# Editing a nanobody against an anti-sigma regulatory factor

The target is an anti-sigma regulatory factor from Nocardiaceae.

Target sequence: MTERNADHRAVDPARWTHHGHADPSSATILRRRVRRWAASFDVTEDLVDAIELATYEALANVVEHAYTTSDEPGIMTLTAVREDSTITITVVDAGIWKPPDPTPHRRHGLDLAAAVSDHLDLDHSAVGTVVSMTWALD

Starting nanobody, numbered sequentially along the chain: QVQLVESGGGMVQPGGSLRLSCAASGFTVDEYIMSWVRRAPGKGPEWVSTIYSGEDLTNYADSVKGRFTISRDNAKNTLYLQMNSLKPEDTALYYCAAISPDSVLKHWGQGTQVTVSS

Here is the predicted structure of the unmutated complex.
């Protein structure tokens, strides 16, 4: 063991949270951070791809909504959790509440996120939208 | 178990001030995303303000920017809303909410009434 030195940058912990403006550049940075974090576990590349794709679709959905009712971008929160044999990504849009559009909300990004995650939970309320996506690692 | 109890509401004249409190138990207020939401008579709920976990990062509805200030006191485990320059349209039942950053679970208080009238 003394013959190998591992000079690694510290990886994100099993649980981390990021708050920031809901803009496209932040969504790209967070997508890449989540991919790197997921890849740090002993999981398949297909699972890492699924997590990155679902995460980006959820972030893109928040960014789209952040510009509909205000001149200033809202704040989005991403929480990543590895716990037991699951990975959970939660994205919170705590922006300005708007009344429901009588036309159903378009779900193209969330439809894809649901298709590539084991579970997707959605809560839509006065404090914003929460999307929670879960993968079993077994 | 998470519990949230709001207080500090009352009647005030236009231009007046009030400070609302939300006492939390079962968690620390700096662990959750904390929000104020209000419900005016005959209206649906309206988001007012949010303070984010672990930071001074805050956000406000356009209708209250510059007049309201959200803050927390971790030692007292309490969330505050300082409301200045109050207007009749601020009349509402004000709720505090705790949003888990890692699940869809949310916790709500029972609300405290604010009435602004001349």
């Amino acid at each position: 063991m003394t013959e190998r030195n591992a000079d690694h940058r510290a990886v994100d912990p099993a649980r981390w949270t990021h708050h920031g403006h809901a803009d496209p550049s932040s969504a790209t940075i967070l997508r890449r951070r989540v991919r790197r974090w997921a890849a740090s576990f002993d999981v398949t590349e297909d699972l890492v791809d699924a997590i990155e794709l679902a995460t980006y679709e959820a972030l893109a959905n928040v960014v789209e909504h952040a510009y509909t009712t205000s001149d200033e971008p809202g704040i989005m929160t991403l929480t990543a959790v590895r716990e037991d044999s699951t990975i959970t990504i939660t994205v919170v849009d705590a922006g300005i509440w708007k009344p429901p559009d009588p036309t159903p909300h378009r779900r193209h990004g969330l439809d894809l996120a649901a298709a590539v995650s084991d579970h997707l939970d959605l809560d839509h309320s006065a404090v914003g939208t929460v999307v929670s996506m879960t993968w079993a690692l077994d | 178990q998470v519990q949230l109890v709001e207080s500090g509401g009352g009647m005030v004249q236009p231009g007046g001030s009030l400070r609302l409190s939300c006492a939390a138990s079962g968690f620390t207020v700096d662990e959750y995303i904390m929000s104020w939401v209000r419900r005016a008579p005959g209206k649906g709920p309206e988001w007012v303000s949010t303070i984010y976990s672990g930071e001074d990062l805050t956000n406000y509805a356009d209708s209250v920017k510059g007049r309201f200030t959200i803050s927390r006191d971790n030692a007292k485990n309490t969330l505050y809303l300082q409301m200045n320059s109050l207007k009749p349209e601020d009349t509402a039942l004000y709720y505090c909410a705790a949003i888990s950053p890692d699940s869809v679970l949310k916790h709500w208080g029972q609300g405290t009434q604010v009435t602004v009238s001349s």

All structures and effects here are model predictions, untested by experiment.

## 1. Pro101Asp+Leu105Lys

Q: The first parent, the starting nanobody, has no reliable docking position, so its CDR3 residues Pro101 and Leu105 have no assignable contacts. With Pro101Asp+Leu105Lys, is predicted binding increased, decreased or unchanged?

A: Decreased. The design with these added charges cannot be placed reliably either, so no contacts explain the drop.

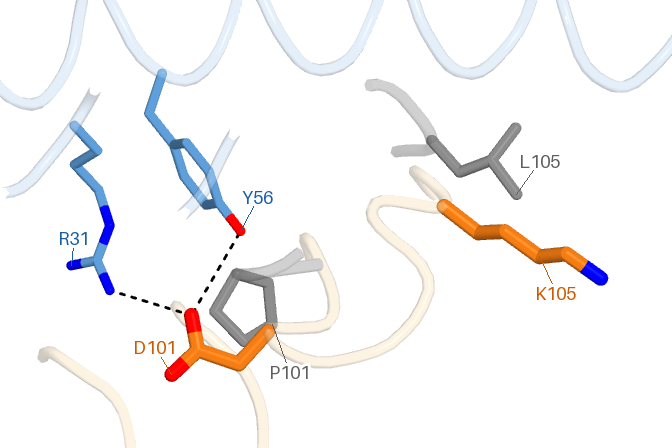
Pro101Asp+Leu105Lys near target Arg31 and Tyr56, with the parent overlaid on the new pose (old side chains gray, new ones orange, target residues blue). Each close-up shows one of several predicted models, with close polar atoms joined by dashes; only those that persist from model to model count as bonds in the text.

## 2. Thr50Arg+Ser53Ile+Leu57Phe

Q: In CDR2, Thr50, Ser53 and Leu57 likewise lack known partners. What does Thr50Arg+Ser53Ile+Leu57Phe do to predicted affinity?

A: Lowers it. The side chains are all bulkier, but docking remains uncertain and no single edit can be blamed.

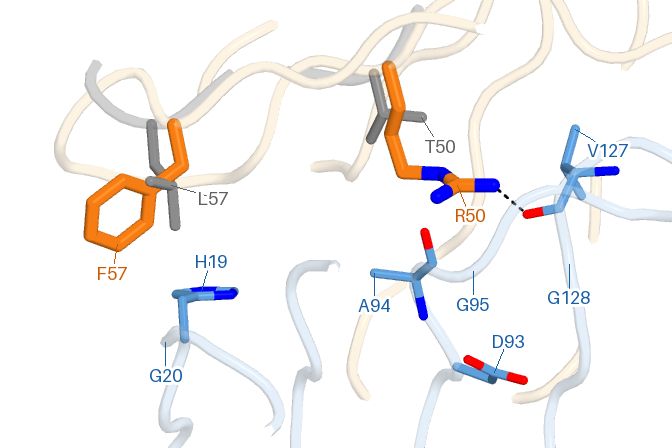
Thr50Arg+Leu57Phe with target His19, Ala94, Gly95 and Val127.

## 3. Ile99Phe+Pro101Asp+Val104Ile

Q: Say we engineer Ile99Phe+Pro101Asp+Val104Ile into CDR3, whose contacts in the parent are still undefined. Gain, loss, or no real change in modelled binding?

A: Loss. Again there is no trustworthy complex to interpret, and the starting nanobody remains the parent.

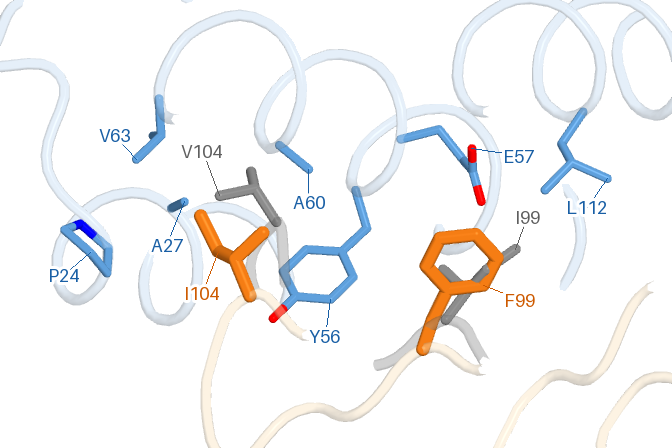
Ile99Phe+Val104Ile near target Pro24, Tyr56 and Leu112, with the parent overlaid on the new pose.

## 4. Val104Gly

Q: Val104Gly removes a branched CDR3 side chain with no established partner. Is predicted binding increased, decreased or unchanged?

A: Greatly increased, and this design becomes the parent. The nanobody now settles against the target's strands, although Gly104 only grazes target Thr90 and Val130. The benefit is probably indirect: glycine may allow a backbone shape or a close approach that valine hinders.

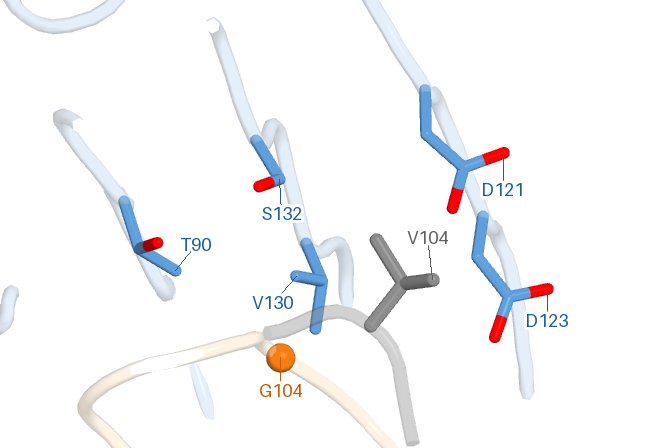
Val104Gly with target Thr90, Val130 and Ser132.

## 5. Asp102Arg

Q: Asp102 in CDR3 forms a salt bridge with target Arg15, rests against Arg15 and Val81, and makes a backbone hydrogen bond to Thr90. What does Asp102Arg do to computed affinity?

A: Lowers it. Arg102 keeps the backbone bond, touches target Thr79 and pairs with Glu83, but it also presses against the positive Arg15. Repulsion probably outweighs the new salt bridge. Binder Ile99 also loses contact with target Val92.

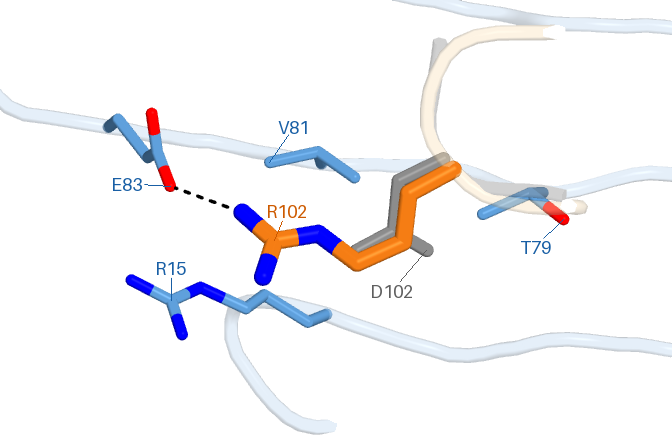
Asp102Arg with target Arg15, Thr79, Val81 and Glu83.

## 6. Glu31Asp+Asp102Glu+Ser103Thr

Q: In the parent, Glu31 of CDR1 has no lasting contact, Asp102 pairs with target Arg15, and Ser103 brushes target Thr90 and Ser132. Say we introduce Glu31Asp+Asp102Glu+Ser103Thr. Gain, loss, or no real change in predicted binding?

A: Gain, and all three edits carry forward. Glu102 keeps the salt bridge and backbone bond while lying against target Thr79 and Val81. Binder Asp31 has no steady partner, and Thr103 only skims target Ser132. The longer acid may fit better, but its contribution is not isolated.

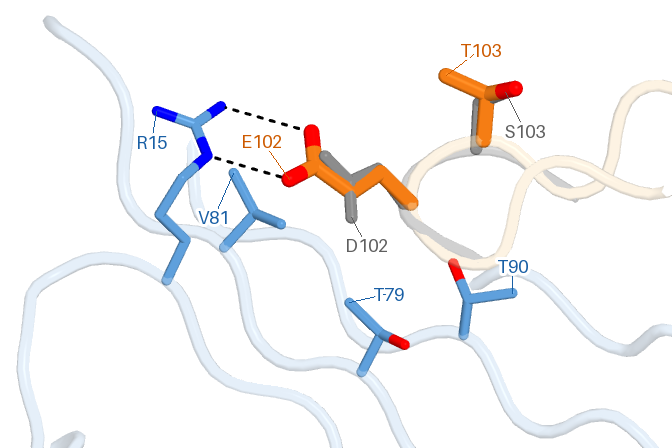
Asp102Glu+Ser103Thr with target Arg15, Thr79, Val81 and Thr90.

## 7. Ile99Arg

Q: Ile99 in CDR3 sits against target Val92 and Val127. With Ile99Arg, is modelled binding increased, decreased or unchanged?

A: Sharply decreased. The nanobody no longer docks reliably. Valines offer nothing to compensate a buried charge, so a long, positive side chain probably suits this patch poorly.

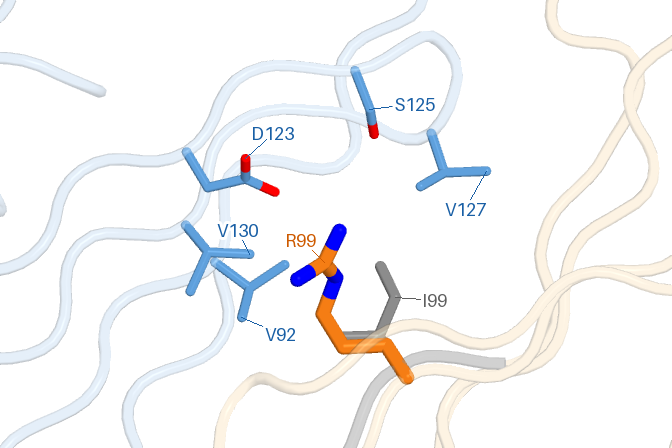
Ile99Arg overlaid on the parent's pose, with target Val92, Val127 and Val130.

## 8. Asp30Tyr+Ser100Asn

Q: Neither Asp30 in CDR1 nor Ser100 in CDR3 touches the target consistently. What does Asp30Tyr+Ser100Asn do to predicted affinity?

A: Raises it, making this design the parent. Neither new residue has a steady partner, so contacts do not explain the gain, and either edit could be responsible.

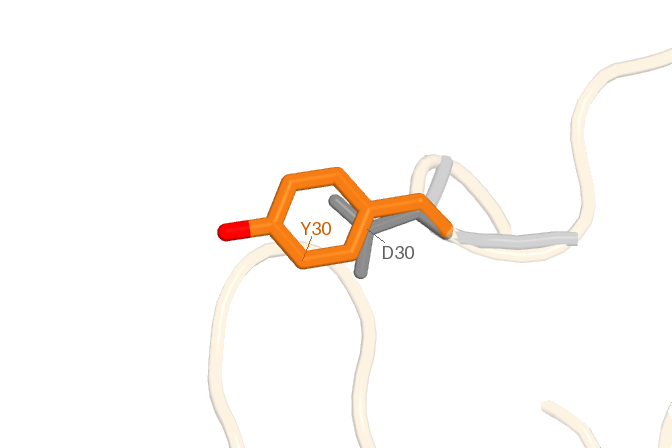
Asp30Tyr, with no target residue near enough to draw.

## 9. Glu102Leu

Q: Binder Glu102 pairs with target Arg15, lies on Thr79 and Val81, and has a backbone hydrogen bond to Thr90. Say we make Glu102Leu. Gain, loss, or no real change in computed binding?

A: A large loss. Leu102 only grazes those residues and target Thr17. Binder Ile33 and Ile99 also come away from target Val92, and binder Lys106 stops packing against target Asp123. Leucine cannot form the salt bridge, which may anchor the surrounding interface.

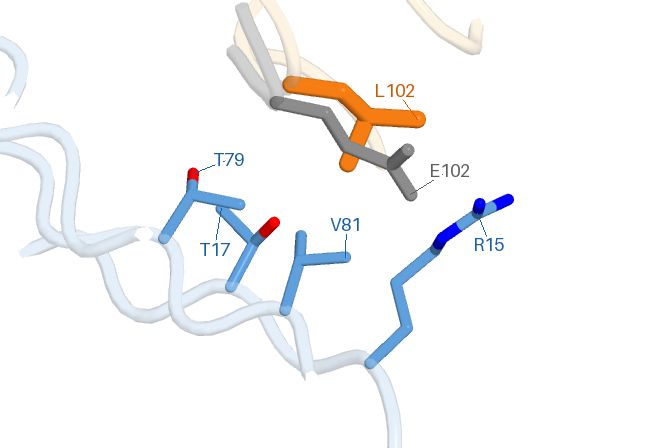
Glu102Leu with target Arg15, Thr17, Thr79 and Val81.

## 10. Leu57Lys

Q: Leu57 in CDR2 leans on target Ile75. With Leu57Lys, is predicted binding increased, decreased or unchanged?

A: Decreased. Yet Lys57 reaches both target His19 and Ile75, binder Tyr52 gains packing against target Ala94, and binder Asn59 hydrogen-bonds to the backbone of target Gly95. These contacts do not explain the loss, though placing a charge beside nonpolar Ile75 may be costly.

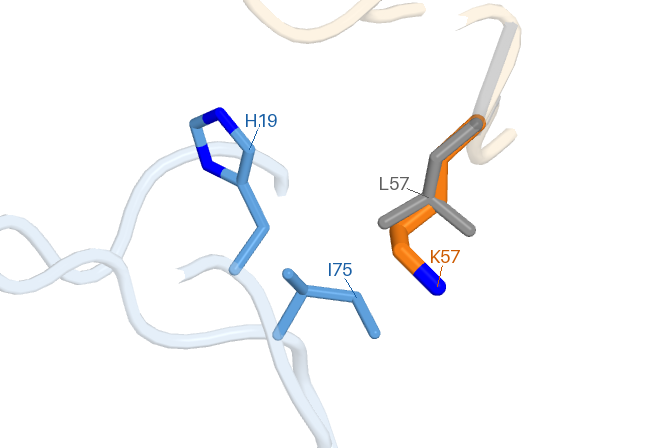
Leu57Lys with target His19 and Ile75.

## 11. Ile33Met+Ser35Thr

Q: In CDR1, Ile33 nestles among target His19, Thr77 and Val92, while Ser35 meets target Val127. What does Ile33Met+Ser35Thr do to modelled affinity?

A: Lowers it greatly. Both positions keep their partners, but binder Lys65 loses its salbridge to target Glu72, and binder Ile99 and Lys106 lose their packing against target Val92 and Asp123, respectively. The longer methionine or bulkier threonine may nudge the whole nanobody out of place.

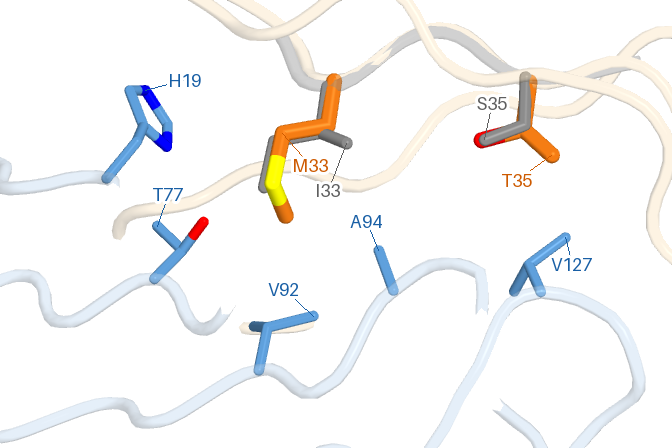
Ile33Met+Ser35Thr with target His19, Thr77, Val92 and Val127.

## 12. Tyr52His+Leu57Tyr+Asn59Ser

Q: In CDR2, Tyr52 lies against target His19 and Ile75 and hydrogen-bonds to the Ala94 backbone. Binder Leu57 also rests on Ile75, which binder Asn59 just brushes. Say we introduce Tyr52His+Leu57Tyr+Asn59Ser. Gain, loss, or no real change in predicted binding?

A: A large loss. His52 retains the packing but bonds to target Thr77 instead. Tyr57 shifts to target His19, and Ser59 skims target Ala94 and Gly95. Binder Trp47 picks up target Trp97, while binder Lys106 loses its bond to the target Gly128 backbone. Poorer coverage of Ile75 may contribute, but the edits cannot be separated.

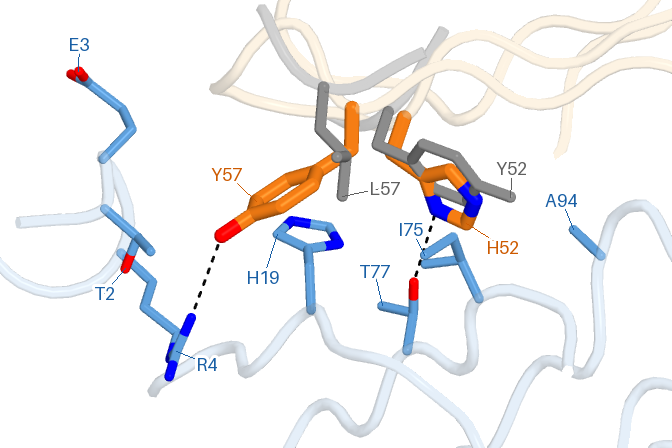
Tyr52His+Leu57Tyr with target His19, Ile75, Thr77 and Ala94.

## 13. Leu57Tyr+Glu102Gln

Q: The parent's Leu57 touches target Ile75, and its Glu102 engages target Arg15, Thr79, Val81 and Thr90. With Leu57Tyr+Glu102Gln, is computed binding increased, decreased or unchanged?

A: Greatly decreased. No dependable docking remains. Glutamine has roughly glutamate's shape without its charge, so losing the salt bridge is a plausible cause, consistent with Glu102Leu. However, Leu57Tyr also appears in design 12 and may share the blame.

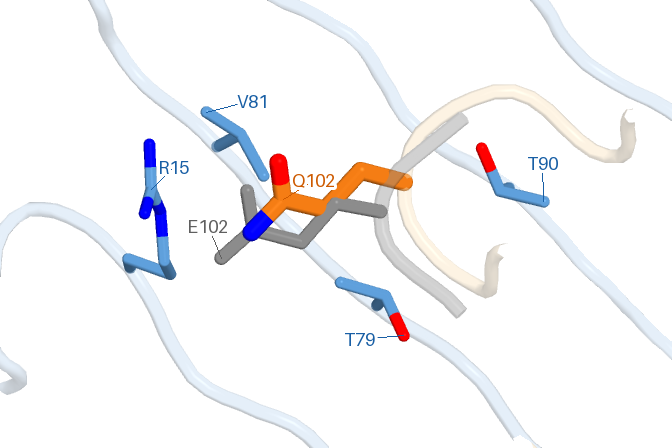
Glu102Gln with target Arg15, Thr79, Val81 and Thr90.

## 14. Thr103Phe

Q: Thr103 in CDR3 makes glancing contact with target Thr90 and Ser132. What does Thr103Phe do to predicted affinity?

A: Lowers it. Phe103 does settle against target Thr88, but a large nonpolar ring may suit these polar surroundings less well than a small hydroxyl-bearing side chain.

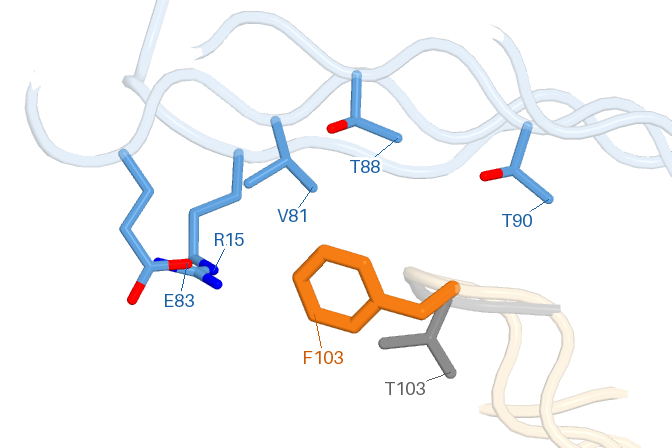
Thr103Phe with target Glu83, Thr88 and Thr90.

## 15. Lys106Ile

Q: Lys106 in CDR3 lies along target Asp123, Ser125, Val127 and Val130, with a salt bridge to Asp123 and hydrogen bonds to Ser125 and the Gly128 backbone. Say we make Lys106Ile. Gain, loss, or no real change in modelled binding?

A: Gain, and the edit is kept. Ile106 rests against target Asp123 and Val127 with none of those polar bonds, so contacts alone do not explain the result. Perhaps lysine's bonds scarcely repay the cost of shedding water, whereas isoleucine is readily buried beside a valine.

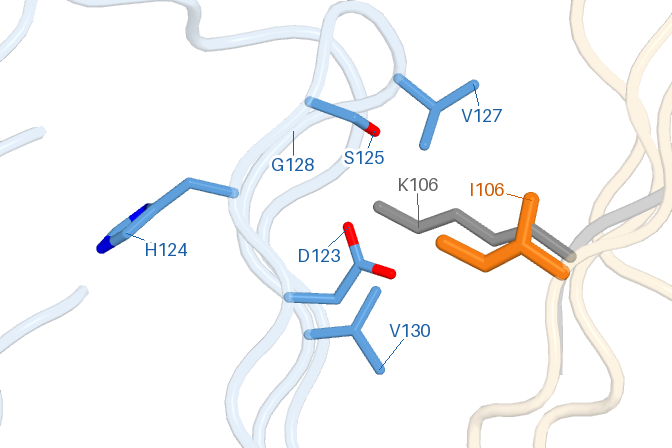
Lys106Ile with target Asp123, Ser125, Val127 and Val130.

## What this target wants from a binder

Design 15 is the best overall, with far better predicted binding than the start. It carries Asp30Tyr+Glu31Asp+Ser100Asn+Asp102Glu+Ser103Thr+Val104Gly+Lys106Ile.

Final sequence: QVQLVESGGGMVQPGGSLRLSCAASGFTVYDYIMSWVRRAPGKGPEWVSTIYSGEDLTNYADSVKGRFTISRDNAKNTLYLQMNSLKPEDTALYYCAAINPETGLIHWGQGTQVTVSS

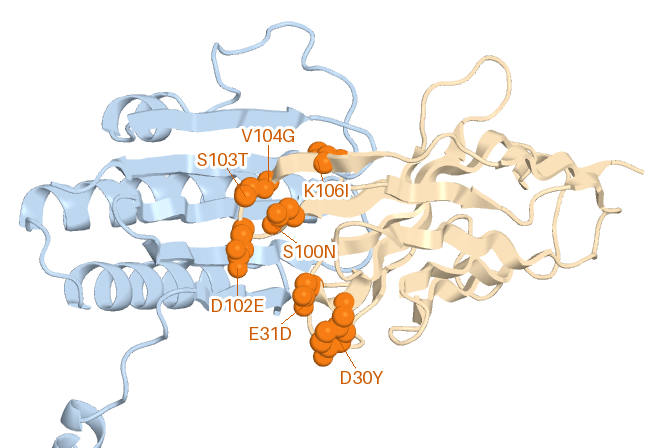
The final complex, with the target pale blue, the binder pale orange and side chains that differ from the start as orange spheres.

The predictions favor a CDR3 with glycine at 104, a small polar residue at 103 and an acid at 102 facing target Arg15. They also favor nonpolar cover for the target's valines: binder Ile33 and Ile99 meet Val92, while binder Ile99, Ile106 and Trp108 meet Val127.

In CDR2, the favored design keeps aromatic Tyr52 and aliphatic Leu57 against target Ile75, with binder Tyr52, Ser53 and Glu55 around target His19. The framework contributes too, though no edit tests it: Val37 and Pro45 touch target Ala126, Trp47 touches target Gly95, and Lys65 pairs with target Glu72.

The predictions disfavor removing or reversing the charge at binder position 102, placing a positive charge at 57 or 99, and putting a bulky ring at 103. The combined edits at 33 and 35, and at 52, 57 and 59, also fare poorly. Extra contacts alone are an unreliable guide to predicted binding here, so check that each side chain suits its surroundings and leaves the rest of the interface in place.